A phenylalanine on a surface loop was the most distinctive feature of the site studied here, on a carboxypeptidase-like regulatory domain-containing protein from Flavobacterium sp. The binder was a helical minibinder of 71 residues. All structures were computational predictions, and every outcome was calculated from the modelled interface rather than measured.

Target sequence: MRNFIFSFLALILIPAYMSGQDIKGKVSDKNGVGIPGAIISAAASRTSTDADFDGNFTIKAKAGETLKITMVGFDALSTKATAGVMSIKLQESKDSELKEVTVIGYGTRKKIDNT

Starting binder sequence: SDEEKAELVEAVIEEAIQNLRQLYRLFPKKVRKAKARGGSERTFKRLLRKYLMFARLIIRHHARKIRRILQ

Backbone model:
Amino acid sequence: MRNFIFSFLALILIPAYMSGQDIKGKVSDKNGVGIPGAIISAAASRTSTDADFDGNFTIKAKAGETLKITMVGFDALSTKATAGVMSIKLQESKDSELKEVTVIGYGTRKKIDNT
Amino acid sequence: SDEEKAELVEAVIEEAIQNLRQLYRLFPKKVRKAKARGGSERTFKRLLRKYLMFARLIIRHHARKIRRILQ
């Protein structure tokens, strides 16, 4: 087989391998209670999703990519996506975490404007 | 300035309302209706308690934001 055939196969396989997969998990608080409406974002894959009422989510993302998990009243968490069912725990925010305005479930961020 | 604080407070209140509406949309309405039929009542009460717990967290979070803006 010629070298360009191996290069062509590697080029095809690399994009397919990196095209993302269903990453599943549950977002819960410190007591194990699933957090409704937690937002999971995968910036590298340009995807986001909301957890359901039980805190369960499915997002298209690549294994090993950074996921950001946010929820009103909780500290943001960044973690690496894994192919298994993820278990993500968030900590409740203290007052010092008031840096931006976020809307649950819409993926919308309001920039505070003092004009 | 007091004008800037008022604008920030209004934005926080609007955010709180939207967050509470979204929490309500996630509540499993079918379980509420099934409450009248036996075995679902314990499940409904548990889900309602969870809804109220997170609603309280949302309200508390936004109240803290408002206090910080006004302080």
């Amino acid at each position: 087989m010629r070298n360009f055939i191996f290069s062509f196969l590697a080029l095809i396989l690399i994009p397919a391998y990196m095209s993302g997969q269903d990453i599943k998990g549950k977002v819960s608080d410190k007591n194990g209670v699933g957090i409704p409406g937690a937002i999971i974002s995968a910036a590298a894959s340009r995807t986001s999703t909301d957890a359901d009422f039980d805190g369960n989510f499915t997002i298209k993302a690549k294994a090993g990519e950074t996921l950001k998990i946010t929820m009103v009243g909780f500290d943001a968490l960044s973690t690496k996506a894994t192919a298994g069912v993820m278990s993500i725990k968030l900590q409740e925010s203290k007052d010092s975490e008031l840096k931006e305005v976020t809307v649950i479930g819409y993926g919308t961020r309001k920039k505070i404007d003092n004009t | 300035s007091d004008e800037e604080k008022a604008e920030l407070v209004e934005a926080v209140i609007e955010e709180a309302i939207q967050n509470l509406r979204q929490l309500y949309r996630l509540f499993p309405k079918k379980v509420r209706k099934a409450k009248a039929r036996g075995g679902s009542e314990r499940t409904f009460k548990r889900l309602l308690r969870k809804y109220l717990m997170f609603a309280r967290l949302i309200i508390r979070h936004h109240a803290r934001k408002i206090r910080r803006i006004l302080q």

In the starting model, binder Leu26, Phe27 and Pro28 from helix 1 and Leu47, Lys50 and Tyr51 from helix 2 surrounded that phenylalanine, target Phe53. Further along helix 2, binder Phe54 lay across target Val33, Ile35, Pro36 and Phe74. Each variant was made from, and compared with, the best binder up to that point, called the parent.

L8Q with L47A improved predicted binding relative to the starting design. Binder position 8, in helix 1, made no stable contact before or after. At position 47, alanine still touched target Phe53, as leucine had, but the pose shifted and binder Lys50 gained a salt bridge to target Asp54. The smaller side chain may have let helix 2 settle differently against this loop, although neither substitution was tested alone. Both were carried forward.

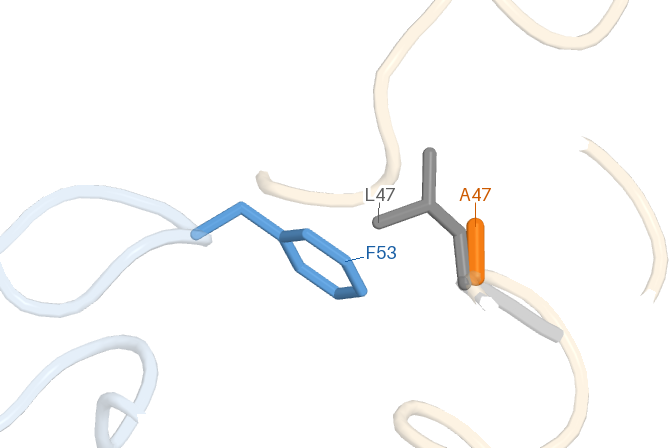
L47A beside target Phe53, with the earlier binder laid onto the new pose; the old side chain is gray, the new one orange and target residues blue. These views use one predicted model apiece and draw its polar contacts as dashes; the text counts only contacts that most of the models share.

According to the structural model, F54Y with R60M greatly decreased binding. Binder Tyr54 formed a hydrogen bond to target Asp29 and kept Ile35, Pro36 and Phe74, but no longer reached Val33. Binder Met60 lost the salt bridge that arginine had made with target Glu92. As the pose moved, binder Lys50 lost target Gly34 and Asp54, and binder Met53 left target Val33. Accommodating a hydroxyl may have disturbed this nonpolar patch, though the lost charge could also have contributed.

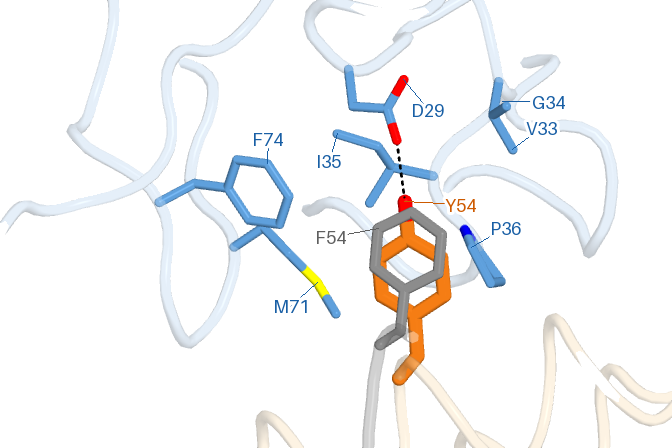
F54Y among target Asp29, Val33, Ile35, Pro36 and Phe74.

Q18L, Q22H, Y51F and K65V together were predicted to enhance affinity. Binder Gln22 in helix 1 had only grazed target Asp50, whereas in the shifted pose His22 rested against it and formed a hydrogen bond. An imidazole offers both a flat surface and a donor for a carboxylate, making this a plausible, though unisolated, source of the gain. Binder Phe51 kept the tyrosine's contact with target Phe53, and positions 18 and 65 made no lasting contact before or after. This variant became the parent.

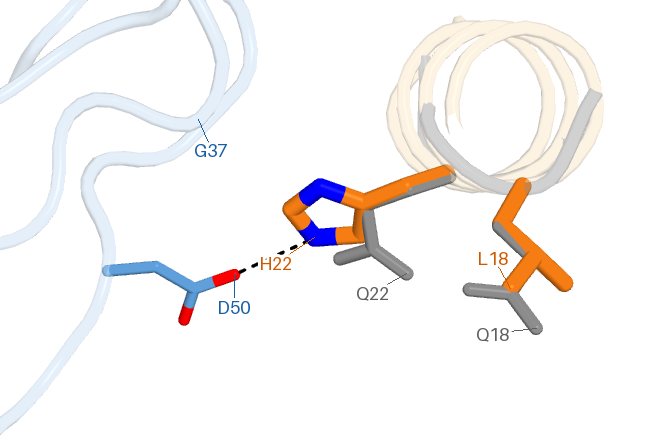
Q22H and Q18L with target Gly37 and Asp50, the earlier binder laid onto the new pose.

The combination of I58M, R68E and Q71E was likely a setback. Binder Met58 in helix 2 met target Val72 more fully than isoleucine had, position 68 still just brushed target Leu98, and the terminal position 71 remained free. These contacts did not explain the decline. One possibility was that the added negative charge was unfavorable near a target segment that includes Asp95.

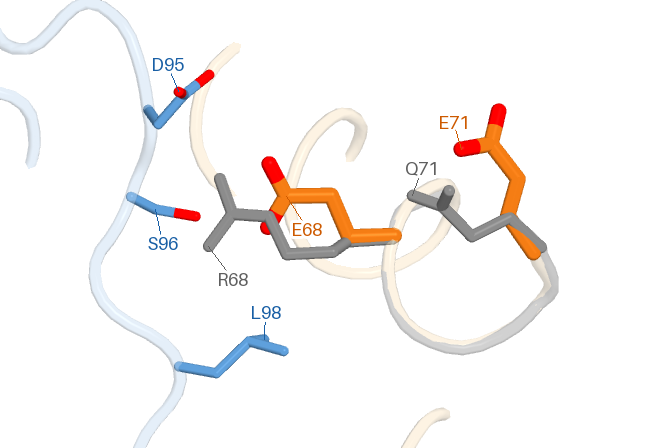
R68E and Q71E with target Asp95, Ser96 and Leu98, the earlier binder laid onto the new pose.

With A47E, F54L and R64K, the modelled hold on the target loosened sharply, and the binder could no longer be placed reliably. In the parent, binder Ala47 had sat at the edge of target Phe53, Phe54 had covered the nonpolar patch, and Arg64 had paired with target Asp95 while touching Leu98. Leucine probably could not replace the broad aromatic ring, and glutamate may have been unwelcome near target Asp54, but no new contacts were available to distinguish these explanations.

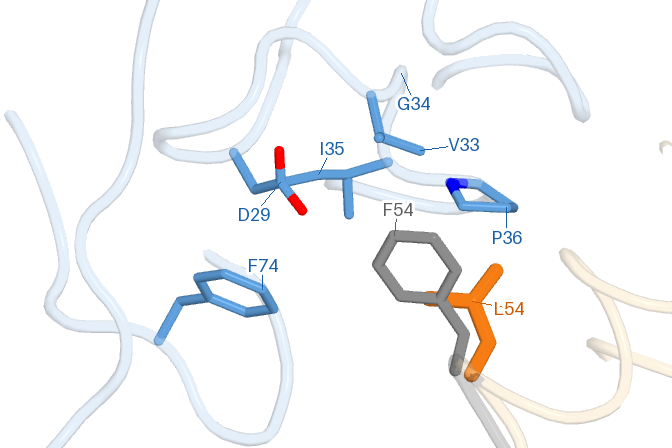
F54L laid onto the parent's pose, with target Val33, Ile35, Pro36 and Phe74.

A variant carrying L57F, R60Y, H61N and Q71N was expected to come out far behind the parent. Binder Phe57 extended from target Phe74 to Gly73 and Glu92, while binder Phe54 lost Phe74, suggesting that the new ring had displaced its neighbor. Binder Asn61 kept target Gly73 and gained Leu98 but gave up Val72, which binder His62 picked up in the altered pose. Binder Tyr60 lost arginine's slight contact with target Glu92, and position 71 stayed unengaged.

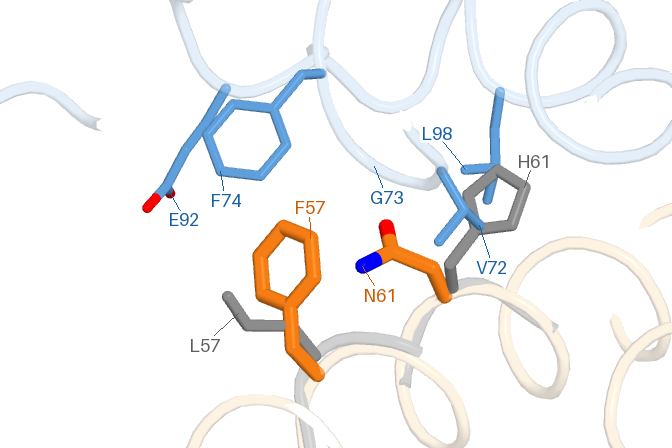
L57F and H61N with target Val72, Gly73, Phe74, Glu92 and Leu98, the earlier binder laid onto the new pose.

A47F, K50V and L57W together severely weakened predicted binding and left no dependable model of the complex. Binder Lys50 had lain along target Val33, Gly34, Pro36 and Phe53, hydrogen-bonded to the backbone of Gly34 and Phe53, and paired with Asp54. Valine has neither the reach nor the amino group for that role. Large rings at binder positions 47 and 57 may also have crowded target Phe53 and Phe74, respectively.

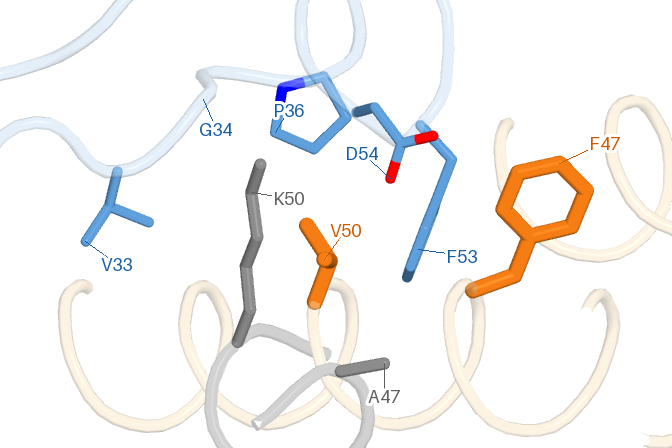
K50V and A47F with target Val33, Gly34, Pro36, Phe53 and Asp54.

In the model, E15D, K35R and R68H left binding essentially unaffected. Binder His68 lay against target Leu98 and Lys99, where arginine had only skimmed Leu98. Binder Asp15 made a faint new contact with target Tyr106, and position 35 stayed clear of the target. These peripheral additions brought no evident benefit, and the parent was retained.

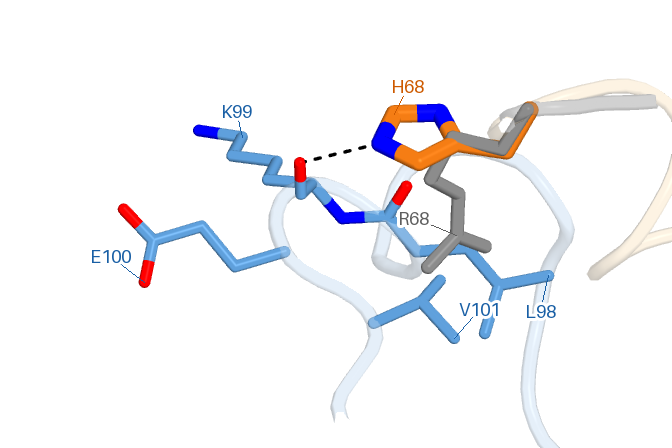
R68H with target Leu98, Lys99, Glu100 and Val101, the earlier binder laid onto the new pose.

N19E, F27V, R64H and R68N, taken together, were predicted to reduce affinity. Binder His64 gave up arginine's salt bridge to target Asp95 and its contact with Leu98, barely reaching Lys99 instead. Binder Asn68 lost target Leu98, and His61 lost target Gly73. In helix 1, binder Glu19 remained marginal to target Val72, and Val27 still touched target Phe53, as Ala47 now did more fully. The loss of the charge pair and the smaller side chain at 27 were both plausible causes.

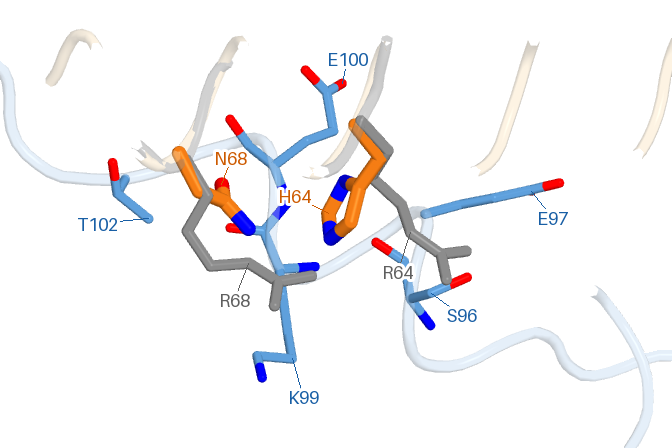
R64H and R68N with target Ser96, Glu97, Lys99, Glu100 and Thr102, the earlier binder laid onto the new pose.

E15D with K33R and R49A likely made no difference. Binder Asp15, Val12 and Val65 all gained contact with target Tyr106, and binder Arg68 hydrogen-bonded to the backbone of target Leu98. Binder positions 33 and 49 had no persistent partner before or after, and the parent was kept.

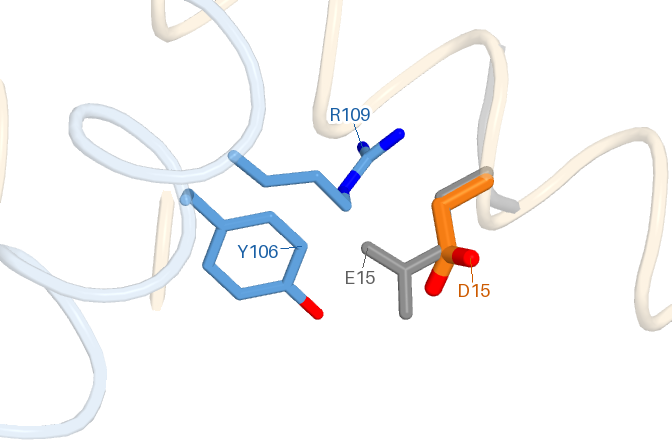
E15D with target Tyr106 and Arg109, the earlier binder laid onto the new pose.

With only E15D and K33R, the computed hold on the target was again about the same. Binder Asp15 formed a salt bridge with target Arg109 and, along with Val12, touched target Tyr106, while Arg33 stayed free. Binder His22 also reached target Gly37, and Arg64 bonded to the backbone of target Ser93. Contacts with the target's C-terminal stretch thus seemed to add little, perhaps because it was flexible. Neither substitution was adopted from this variant.

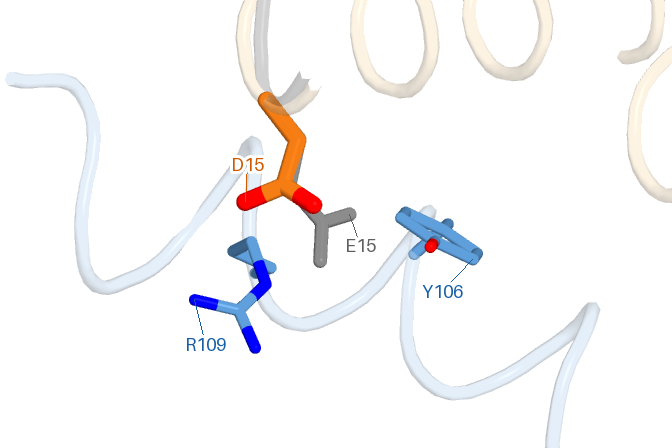
E15D beside target Tyr106 and Arg109, with the earlier binder laid onto the new pose.

A47L with H61L was expected to fall behind the parent. Binder Leu61 kept histidine's contacts with target Val72 and Gly73 and added Leu98. Restoring binder Leu47 increased contact with target Phe53, but the salt bridge between binder Lys50 and target Asp54 disappeared. This mirrored the first variant and supported a preference for a small residue at 47, without excluding a cost from H61L.

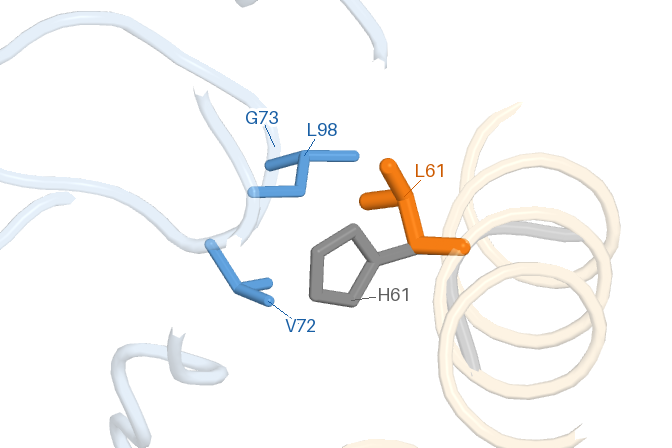
H61L with target Val72, Gly73 and Leu98, the earlier binder laid onto the new pose.

H22F, L23I and F51Y together weakened predicted binding. Binder Phe22 covered target Gly37 and Asp50 but could not supply histidine's hydrogen bond. Binder Ile23 only grazed target Pro36 and Met71, whereas leucine had rested on Pro36. In the shifted pose, binder Tyr51 kept target Phe53 and Ala47 met it more fully. The results suggested that helix 1 needed a polar partner for the aspartate and a close fit against the proline.

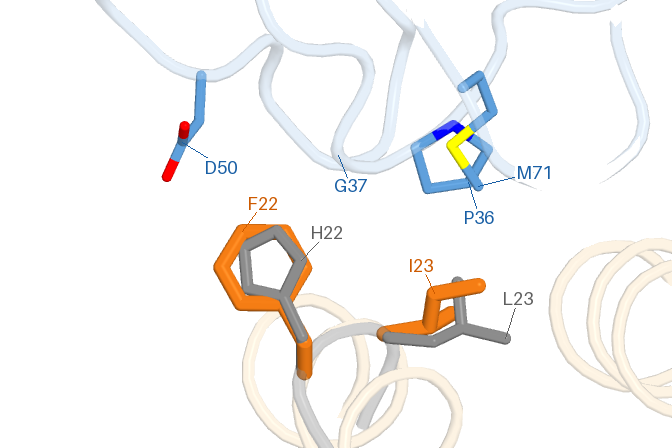
H22F and L23I with target Pro36, Gly37, Asp50 and Met71, the earlier binder laid onto the new pose.

The structural model indicated that L26Y with R68Q and Q71M greatly decreased binding. Binder Tyr26 kept leucine's contacts with target Pro36 and Phe53, added Gly37 and Asp52, and hydrogen-bonded to Asp50. However, binder His22 lost its own bond to that aspartate, and Phe51 lost target Phe53, although Phe54 gained target Gly34. The larger side chain appeared to have competed with its neighbors. Binder Gln68 lost a slight contact with target Leu98, and Met71 made none.

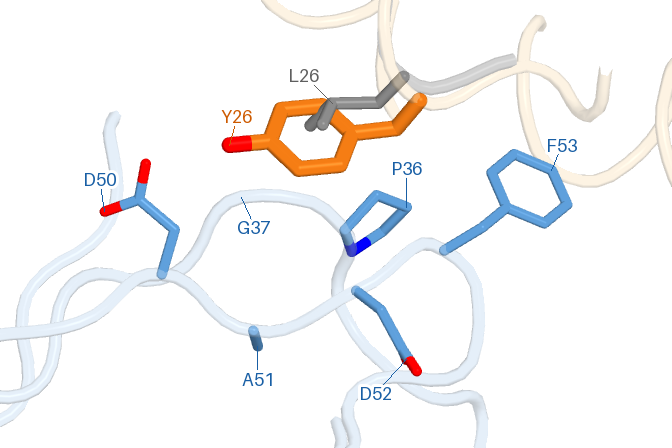
L26Y among target Pro36, Gly37, Asp50, Asp52 and Phe53.

A16N, K33R and A34L, all in helix 1, were predicted to enhance affinity. Binder Arg33 came just within reach of target Asp52 and Asp54, while positions 16 and 34 remained out of contact. The pose shifted, bringing binder Asn19 against target Val72, His22 against Gly37 and Lys30 against Phe53. Binder Pro28 left target Phe53, Met53 left Val33, and Lys50 lost its salt bridge to target Asp54, which paired with binder Lys30 in this design. Because K33R had appeared in two neutral variants, the gain may have depended on the other substitutions indirectly reseating helix 1. All three were carried forward.

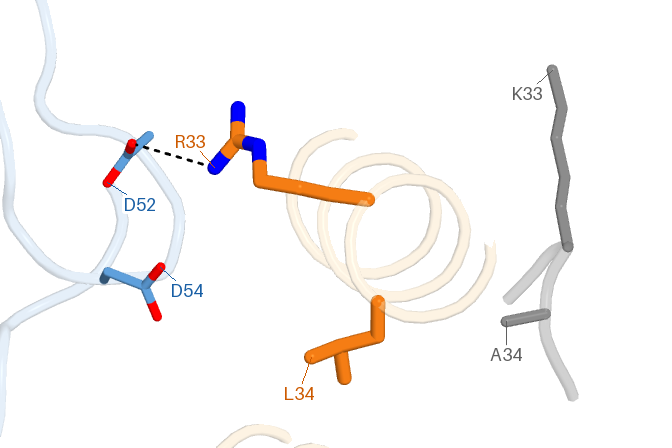
K33R and A34L with target Asp52 and Asp54, the earlier binder laid onto the new pose.

V9Q, I13V and L57E together were likely a step backward. Binder positions 9 and 13 did not engage the target before or after, but Glu57 lost leucine's contact with target Phe74 and the pose moved. A carboxylate was presumably a poor partner for that aromatic ring, although effects of the other two substitutions on the binder's fold could not be excluded.

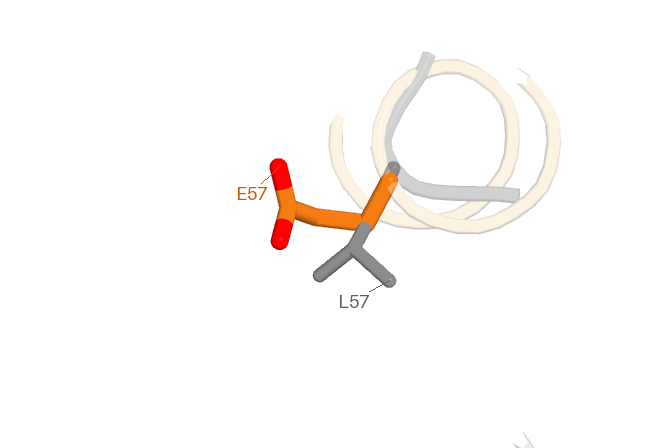
L57E, with the earlier binder laid onto the new pose and no target residue close enough to be drawn.

The best design overall carried L8Q, A16N, Q18L, Q22H, K33R, A34L, L47A, Y51F and K65V. It was predicted to bind far better than the starting design, and its interface was modelled with confidence.

Final binder sequence: SDEEKAEQVEAVIEENILNLRHLYRLFPKKVRRLKARGGSERTFKRALRKFLMFARLIIRHHARVIRRILQ

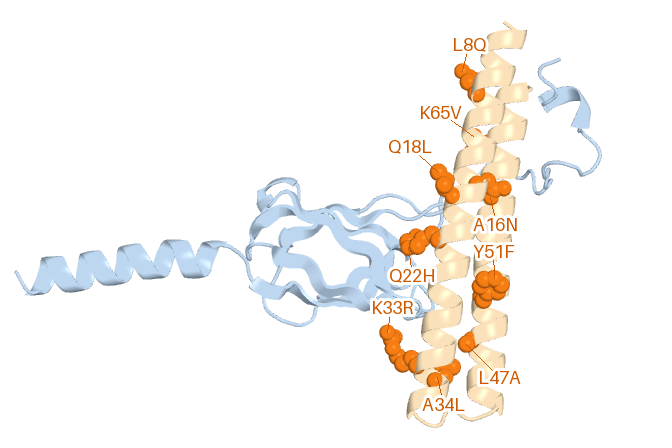
The final complex, with the target in pale blue, the binder in pale orange and side chains that differ from the start as orange spheres.

Overall, the predictions favored a binder that enclosed target Phe53 with Leu26, Phe27 and Phe51 and kept position 47 small. They favored binder Lys50 bonded to the backbone of target Gly34 and Phe53, and binder Phe54 spanning target Val33, Ile35, Pro36 and Phe74. Leucines at binder positions 23 and 57 suited target Pro36 and Phe74, respectively, and binder His61 suited target Val72 and Gly73. Around this core, the target's aspartates were best met by donors or positive charges: binder His22 for Asp50, Lys30 for Asp54 and Arg64 for Asp95.

Since substitutions were always tested in groups, these preferences remained inferences. The predictions argued against replacing binder Lys50 or Phe54, placing bulky aromatics at 26, 47 or 57, putting acids at 47, 57 or the end of helix 2, and removing the donor at 22. Extra contacts with the target's C-terminal stretch brought no predicted gain, and new contacts that displaced established ones accompanied some of the largest predicted losses.